The binder covers a mixed surface on its target, a SUKH-3 domain containing protein from Actinomycetes. The target's strands present H111, M124 and F126, and a helix adds Y89. Around these packing sites lie charged target residues, including acidic D74 and E82 and basic R131 and R148.

Target sequence: MSAEAYHWPPEVTAHMTAAGWSPERRVDVSAWEEELSRTSGFRMHTAAARFLAEFGGLKVPEGPNEPGQQVASDEFDLDPLEGEKMRPYFQRVGRAAVGELYPIGSVAGGHALLAIDEAETVFMLFGDHCRRIGVGREAIANLILGRRPQ

Starting minibinder: MIEVEYKDIRVEVRDDKIIIEKDGKRREFDRKLFKFPDLKNEEDVIEFLEKYANFISYIFEDE

Predicted complex (target, then binder):
């Protein structure tokens, strides 16, 4: 199933709506593209542009962290500038990525970074690790609900 | 150099990196790359571990 067909569970939709998301949300990504190109040499690929046009700029509080959930949820900030100057690090740890990783934000106040590859797969980067979270909208649901990637 | 052990988590704070160990696993963070609070003493480290307990749990979970 493609990422574009993924439908959030109602609680994820409510959570993202409370954070400022709407189904029509579209933000201008050009300032991020220019800055990250200028400072870091990142090239904003189509998957990153689509993701950031819908979700960029949102600060999403942690999900409910209920008993029985697979992994813990934490707050995340979908500001691609959190990855500024991190291109060599992304290249070093991003071997599982399709094409190049592009920064899309951070988790837990910057203790981990979020990046998206050219296949729209979202990864969390921390220390020397690159952990797959999910594809597009699925990744957001996994971050909020504390689900393992499939 | 600070070394703290708190509830099965070991943290070593160096000038250039933060090292967190749990359950036989080790995660190293370059302090020039990753944002961390100013960890000057044992109390600061314990406060960090408590504030970000969800994050610490997440990074040591199996994939």
């Amino acid at each position: 199933m493609s990422a574009e067909a993924y439908h959030w569970p109602p609680e994820v939709t409510a959570h993202m709506t409370a954070a400022g998301w709407s189904p029509e949300r579209r933000v201008d990504v050009s300032a991020w593209e220019e800055e990250l190109s200028r400072t870091s040499g990142f090239r904003m690929h189509t998957a990153a542009a689509r993701f950031l046009a819908e979700f960029g700029g949102l600060k999403v509080p942690e999900g409910p962290n209920e008993p029985g959930q697979q992994v813990a949820s934490d707050e995340f900030d979908l500001d691609p500038l959190e990855g500024e100057k991190m291109r060599p690090y992304f290249q070093r740890v991003g071997r599982a990525a399709v094409g190049e990783l592009y920064p899309i934000g951070s988790v837990a106040g910057g203790h981990a970074l979020l990046a998206i590859d050219e296949a729209e797969t979202v990864f969390m980067l921390f220390g020397d690790h690159c952990r797959r979270i999910g594809v597009g909208r699925e990744a957001i649901a996994n971050l909020i609900l504390g689900r393992r990637p499939q | 150099m600070i070394e703290v052990e708190y509830k099965d988590i070991r943290v070593e704070v160096r000038d250039d990196k933060i090292i967190i160990e749990k359950d036989g696993k080790r995660r190293e963070f370059d302090r020039k790359l990753f944002k961390f609070p100013d960890l000057k003493n044992e109390e600061d480290v314990i406060e960090f571990l408590e504030k970000y307990a969800n994050f610490i749990s997440y990074i040591f979970e199996d994939e």

The binder has 63 residues, so any higher residue number belongs to the target. It meets this surface with its fourth strand (R27, F29), the following loop (L33 to F36), its helix and an acidic tail. All structures and changes in binding here are computed predictions, not laboratory measurements. Each candidate is made from the best design so far and compared with it.

The first candidate pairs L33M with Y52Q, and computed binding stays about level. In the binder's loop, methionine lies against the target's M86 and Y89 just as leucine does. On the helix, glutamine keeps the tyrosine's contact with H111 but loses A108. Binder K35 gains a backbone hydrogen bond with G110 while F34 leaves H111, so gains and losses may cancel. Neither swap is kept.

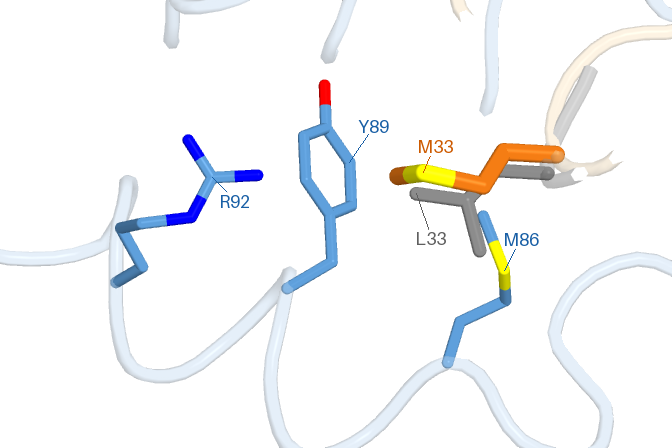
L33M beside target M86, Y89 and R92, with the old side chain gray, the new one orange and target residues blue. Here and below, any dashes link polar atoms that lie close in one sampled model; the description keeps to bonds found in a majority of the models.

E63D makes no real difference to the prediction and is set aside. The binder's terminal glutamate forms a salt bridge with the target's R131 and a backbone hydrogen bond to R148, whereas the shorter aspartate only grazes both. These tail contacts seem to count for little here.

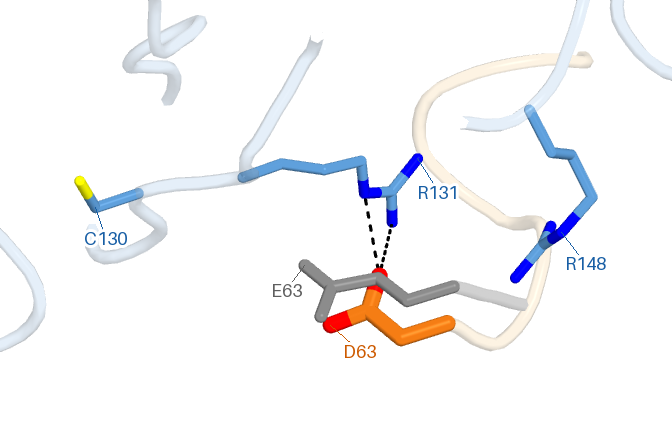
E63D with target C130, R131 and R148.

Y58N comes out ahead in the prediction and is carried forward. On the binder's helix, tyrosine rests against the target's V71, M124 and R131. Asparagine trades that packing for hydrogen bonds to R131 and the backbone of A72, while retaining its own backbone bond to R131. A small amide can both donate and accept hydrogen bonds, which may suit this site better than a bulky ring, even though binder N54 and E61 each lose a hydrogen bond.

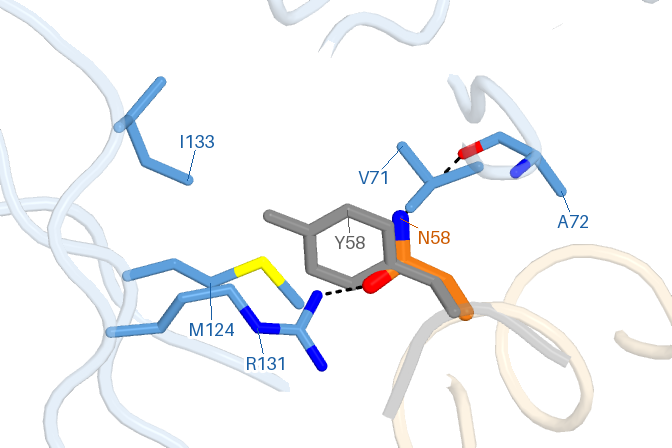
Y58N among target V71, A72, M124 and R131.

On this new background, E63D again leaves computed binding about where it is. The salt bridge to the target's R131 disappears, and aspartate merely brushes H129 and R131. Binder E61 regains a backbone hydrogen bond to R131, perhaps in compensation. Glutamate stays.

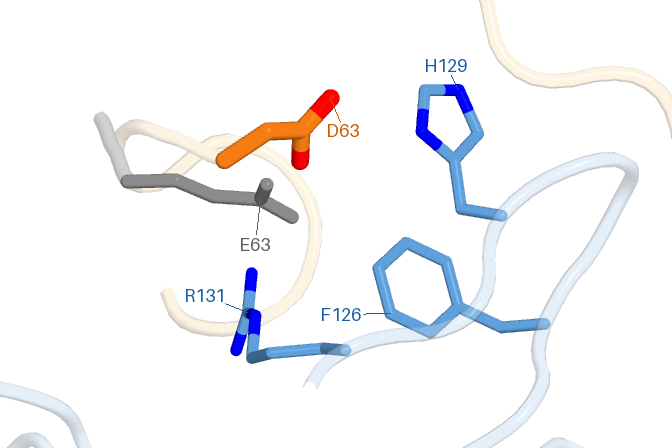
E63D near target F126, H129 and R131.

K35H ties with the best design so far in the prediction and is not adopted. The loop lysine makes a salt bridge with the target's E82 and a backbone hydrogen bond to H111, while histidine has only a glancing contact with H111. The charge pair appears dispensable, as salt bridges exposed to water often are.

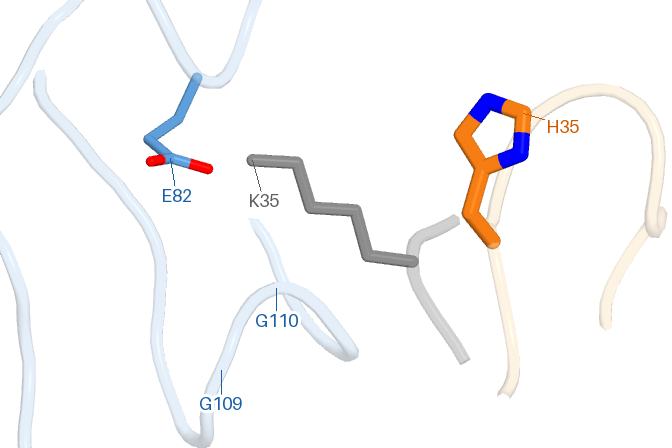
K35H with target E82, G109 and G110.

With Y52W and D62P together, computed binding goes up, and both are kept. Tryptophan preserves the helix's packing against the target's A108 and H111 and adds a hydrogen bond to H111. In the tail, proline keeps the backbone bond to R148 and may limit flexibility. The added bond is the visible gain, but either swap could be responsible.

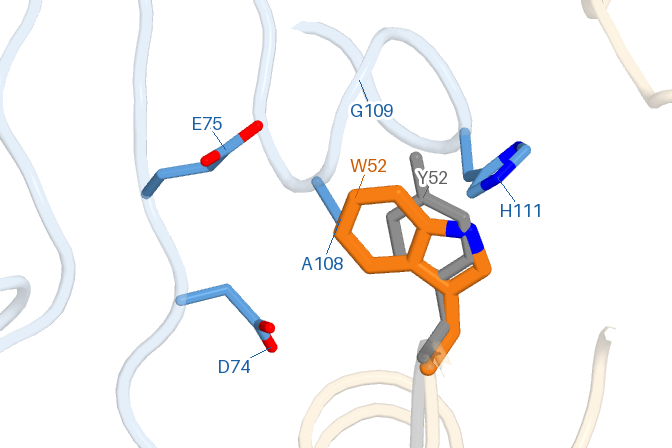
Y52W beside target D74, E75, A108 and H111.

F29L moves ahead in the prediction, giving a new best design so far. Phenylalanine on the binder's fourth strand touches the target's F126 and G127, and leucine touches only F126. Nearby, binder F34 shifts from F126 toward M86 and L125, while R27 loses F126 and F55 loses A112. The smaller side chain may help indirectly, by letting F34 settle into a better hydrophobic site.

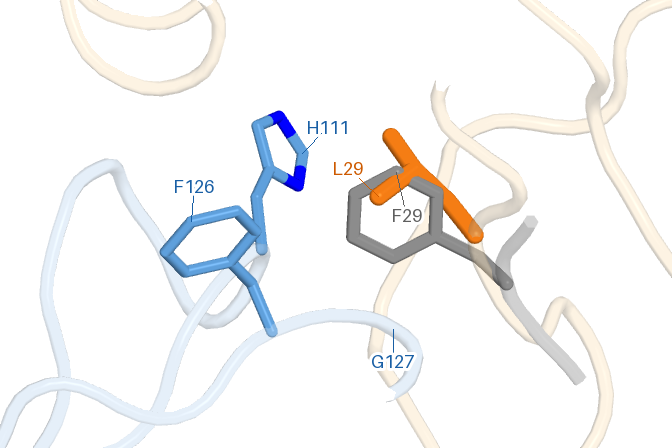
F29L with target H111, F126 and G127.

Combining F36L and N58F sends computed binding sharply down, and the pair is dropped. Leucine in the loop still meets the target's H111. Phenylalanine at binder position 58 lies against V71, M124, R131 and I133, but cannot make asparagine's side-chain hydrogen bonds to A72 and R131. That loss fits the earlier preference for asparagine, although removing the F36 ring may also be costly.

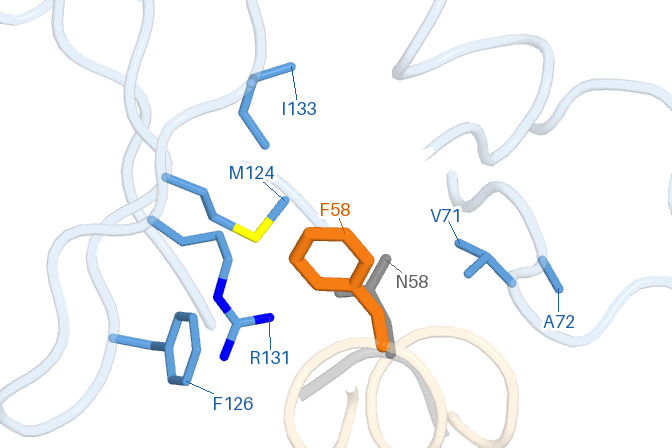
N58F among target V71, A72, M124, R131 and I133.

E61Q leaves the prediction essentially unchanged and is not retained. Glutamine keeps the tail's backbone hydrogen bond to the target's R131 but gives up the salt bridge with R148 and the contact with V71. A negative charge seems unnecessary at this position.

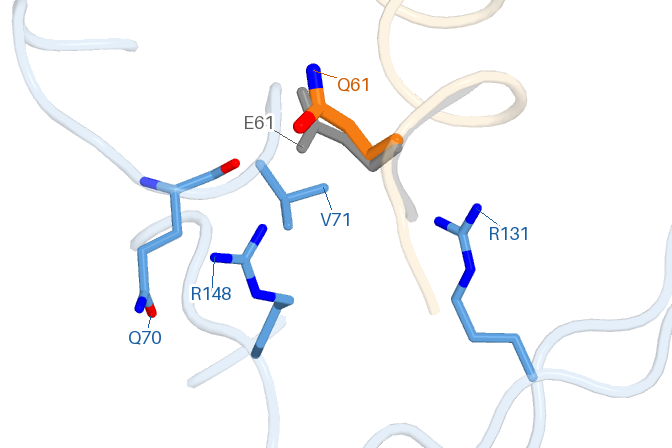
E61Q near target Q70, V71, R131 and R148.

The candidate carrying F34S and F55N falls far behind in the prediction and is discarded. Before the swaps, binder F34 nestles among the target's M86, Y89, H111, A112, L113 and L125, and F55 on the helix covers A108 and H111. The variant cannot be placed reliably, so its contacts are unknown. Replacing both rings with small polar groups probably strips out much of the hydrophobic interface.

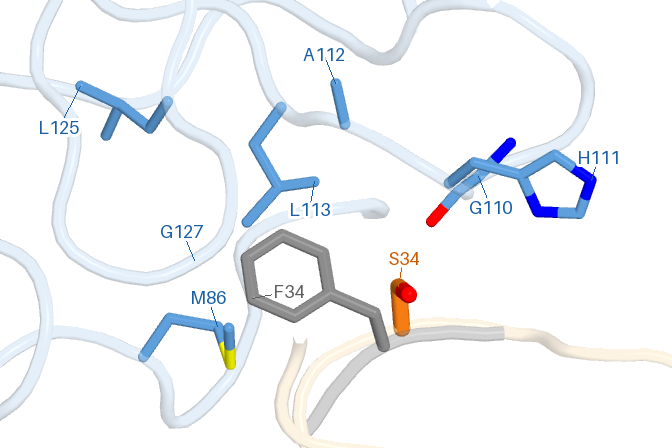
F34S, laid onto the earlier design's pose, with target M86, H111, A112, L113 and L125.

For R27Y with N54H, computed binding drops steeply, and neither is kept. In the best design so far, R27 on the strand leans on the target's H129, and N54 on the helix sits against A72. No dependable arrangement emerges with the new rings. They may fit poorly, but the contacts cannot say which is at fault.

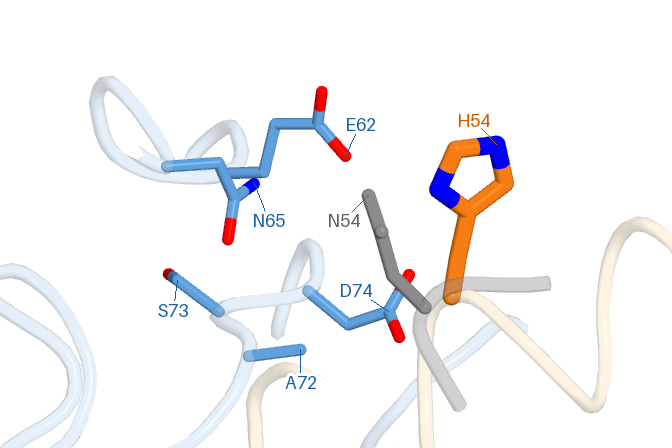
N54H, superimposed on the earlier design's pose, with target E62, N65, A72, S73 and D74.

W52N plus F55H comes out far behind in the prediction and is rejected. Both original helix residues press against the target's A108 and H111. W52 also hydrogen-bonds to H111, and the F55 backbone to D74. The candidate's position on the target is uncertain, but smaller, more polar side chains plausibly cover this patch less well.

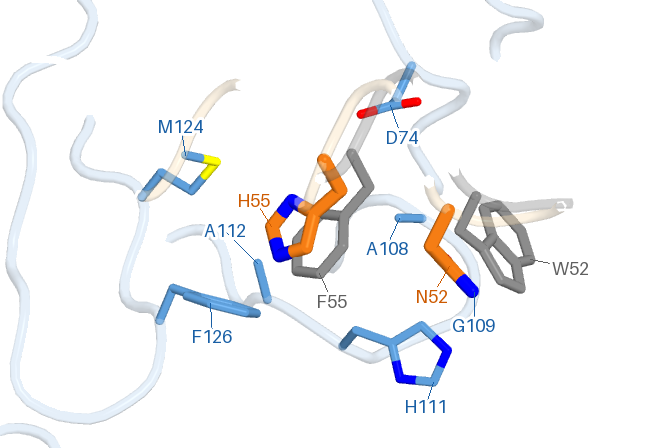
F55H and W52N with target D74, A108, H111 and F126.

Restoring two starting residues through N58Y and P62D lowers computed binding, so the reversal is not kept. Tyrosine recovers its packing against the target's V71, M124 and R131 at the expense of asparagine's side-chain hydrogen bonds. Binder position 62 hardly reaches R148 with either residue. The result agrees with a preference for N58, though a more flexible tail could contribute.

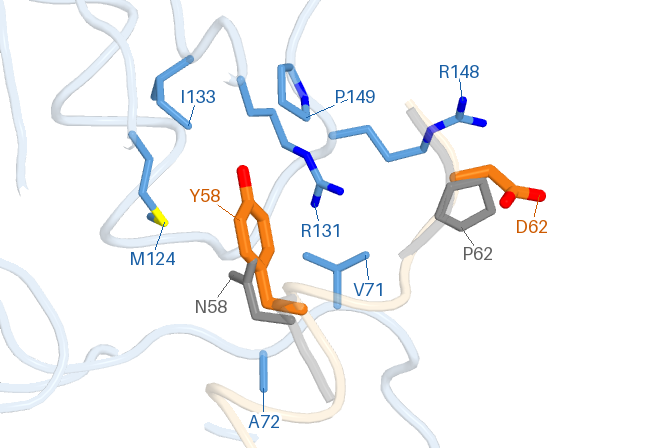
N58Y and P62D beside target V71, A72, M124, R131 and R148.

R27A puts the candidate far behind in the prediction, and arginine stays. Its long side chain lies against the target's H129, and with alanine there is no trustworthy placement of the binder. So modest a contact does not readily explain so large a loss. Arginine might also support the binder's own structure.

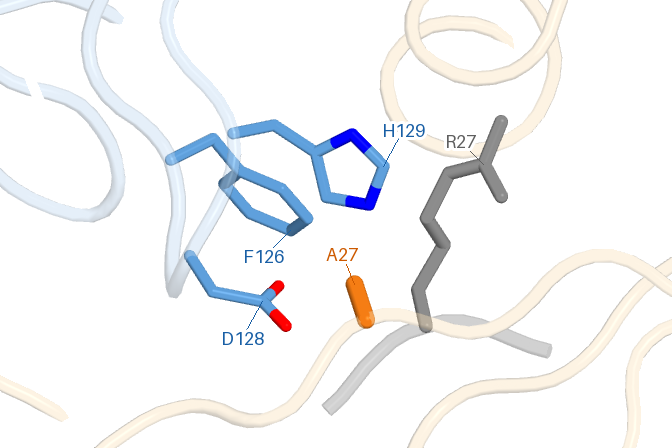
R27A near target F126, D128 and H129.

With S57L and E61K, computed binding goes down a long way, and both are dropped. The helix serine skims the target's A72, and leucine finds no stable partner. Lysine keeps the tail's contacts with V71 and R131 but loses the salt bridge to R148. Since E61Q loses that bridge harmlessly, likelier causes are a positive charge near the target's arginines, the unpartnered leucine, or both.

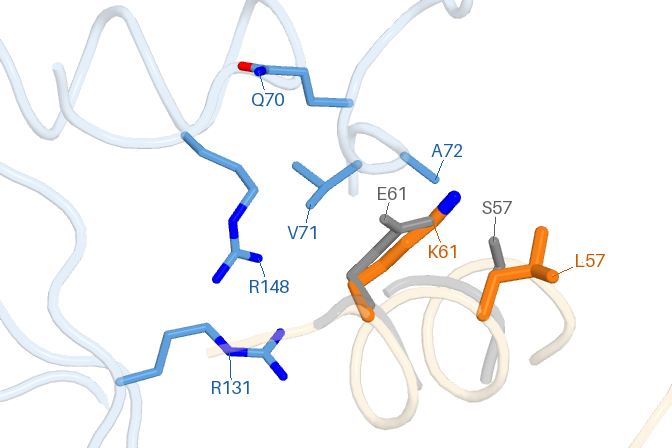
E61K and S57L with target V71, A72, R131 and R148.

F36T trails by a wide margin in the prediction and is set aside. The loop phenylalanine rests on the target's H111, which threonine scarcely reaches. Binder P37 moves against H111 and F55 against A112, but L29 loses F126, F34 loses L125, and K35 loses its backbone bond with G110. The ring may therefore hold the surrounding loop in position as well as covering H111.

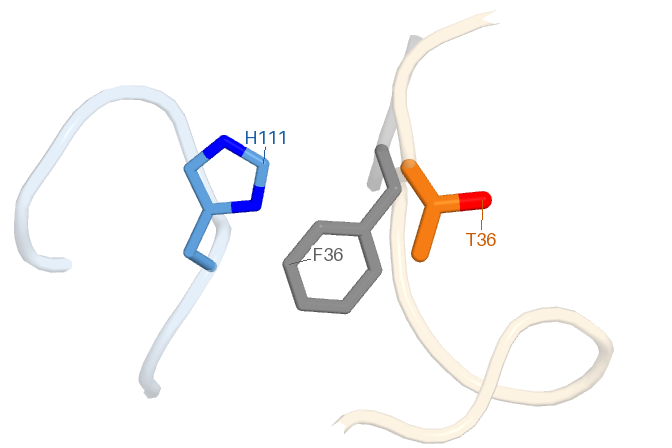
F36T beside target H111.

Pairing F60W with P62D brings computed binding far down, and neither swap survives. F60 on the binder's helix has only slight contact with the target's R131, as P62 does with R148, and the variant has no reliable docked position. The contacts leave this loss unexplained, although tryptophan could disturb the binder's own packing.

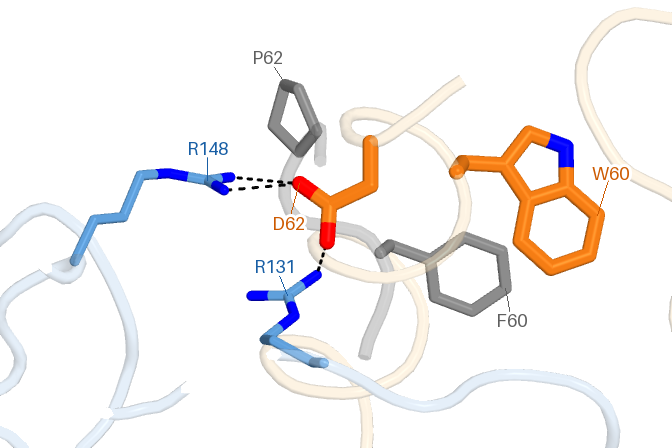
P62D and F60W with target R131 and R148.

W52R with E63D comes out ahead in the prediction, and both are carried forward. Arginine retains tryptophan's packing against the target's A108 and H111 and its hydrogen bond to H111. It adds salt bridges to D74 and E75 and a hydrogen bond to the A108 backbone, so its long stem and charged tip both find partners. In the tail, aspartate now forms a salt bridge with R131, which glutamate only grazes on this background. The earlier neutral results for E63D point toward arginine, but this new bridge leaves the credit unresolved.

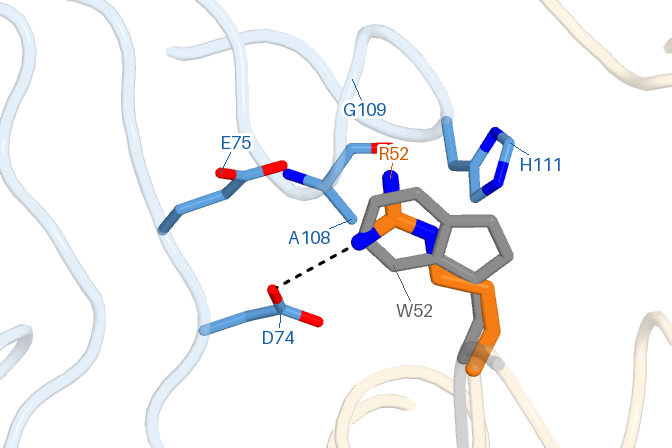
W52R among target D74, E75, A108 and H111.

After F34H, computed binding falls heavily, so phenylalanine remains. The original ring contacts the target's M86, Y89, A112, L113, L125 and F126. Histidine sits against Y89, H111 and F126 and hydrogen-bonds to Y89 and the backbones of H111 and G127. Those polar bonds apparently cannot replace the lost contact with M86, A112, L113 and L125.

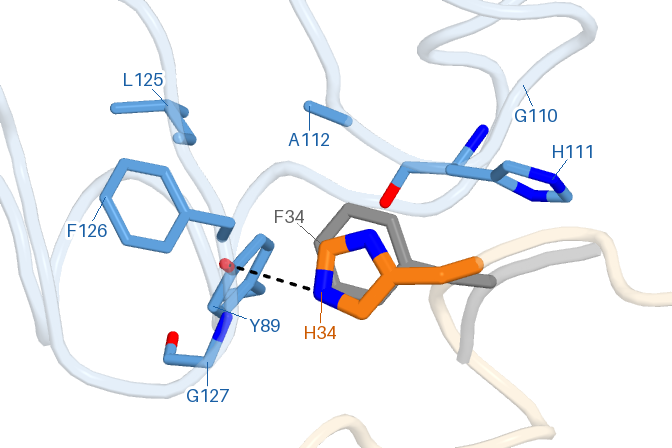
F34H with target Y89, H111, L125, F126 and G127.

The best design overall is the one produced by W52R and E63D. It differs from the start by F29L, Y52R, Y58N, D62P and E63D, and comes out far ahead of it in the prediction, with a confidently modelled interface.

Final sequence: MIEVEYKDIRVEVRDDKIIIEKDGKRRELDRKLFKFPDLKNEEDVIEFLEKRANFISNIFEPD

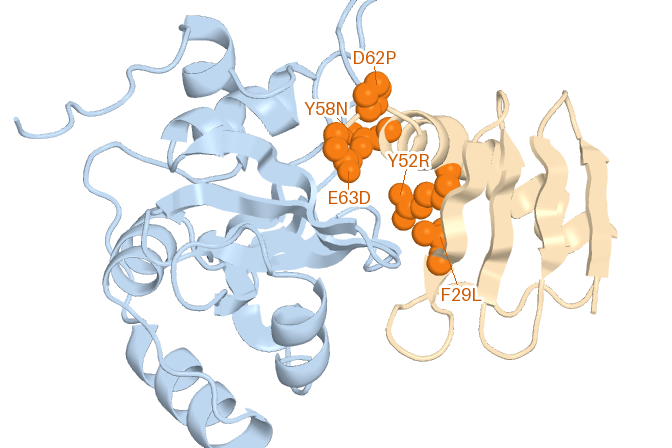
The whole final complex, with the target pale blue, the binder pale orange and side chains that differ from the start as orange spheres.

Against this target, the predictions favor a hydrophobic center bordered by well-placed polar groups. The binder's loop does best with phenylalanine at 34, against the target's M86, Y89, L113 and L125, and at 36, against H111. Binder F48 and F55 also cover H111, though F48 is untested and F55 is changed only in pairs. On the strand, leucine is preferred to phenylalanine at 29, beside F126, and arginine is strongly preferred to alanine at 27, beside H129.

On the binder's helix, the favored residues are asparagine at 58, linking the target's A72 backbone and R131, and arginine at 52, spanning A108 and H111 to reach D74 and E75. Proline at 62 and aspartate at 63 belong to the favored tail, without evidence that either helps alone. Individual salt bridges from binder positions 35, 61 and 63 can be lost at little predicted cost. The predictions argue against polar replacements for the central phenylalanines, an aromatic ring at 58 and, less certainly, a positive charge at 61 near the target's arginines.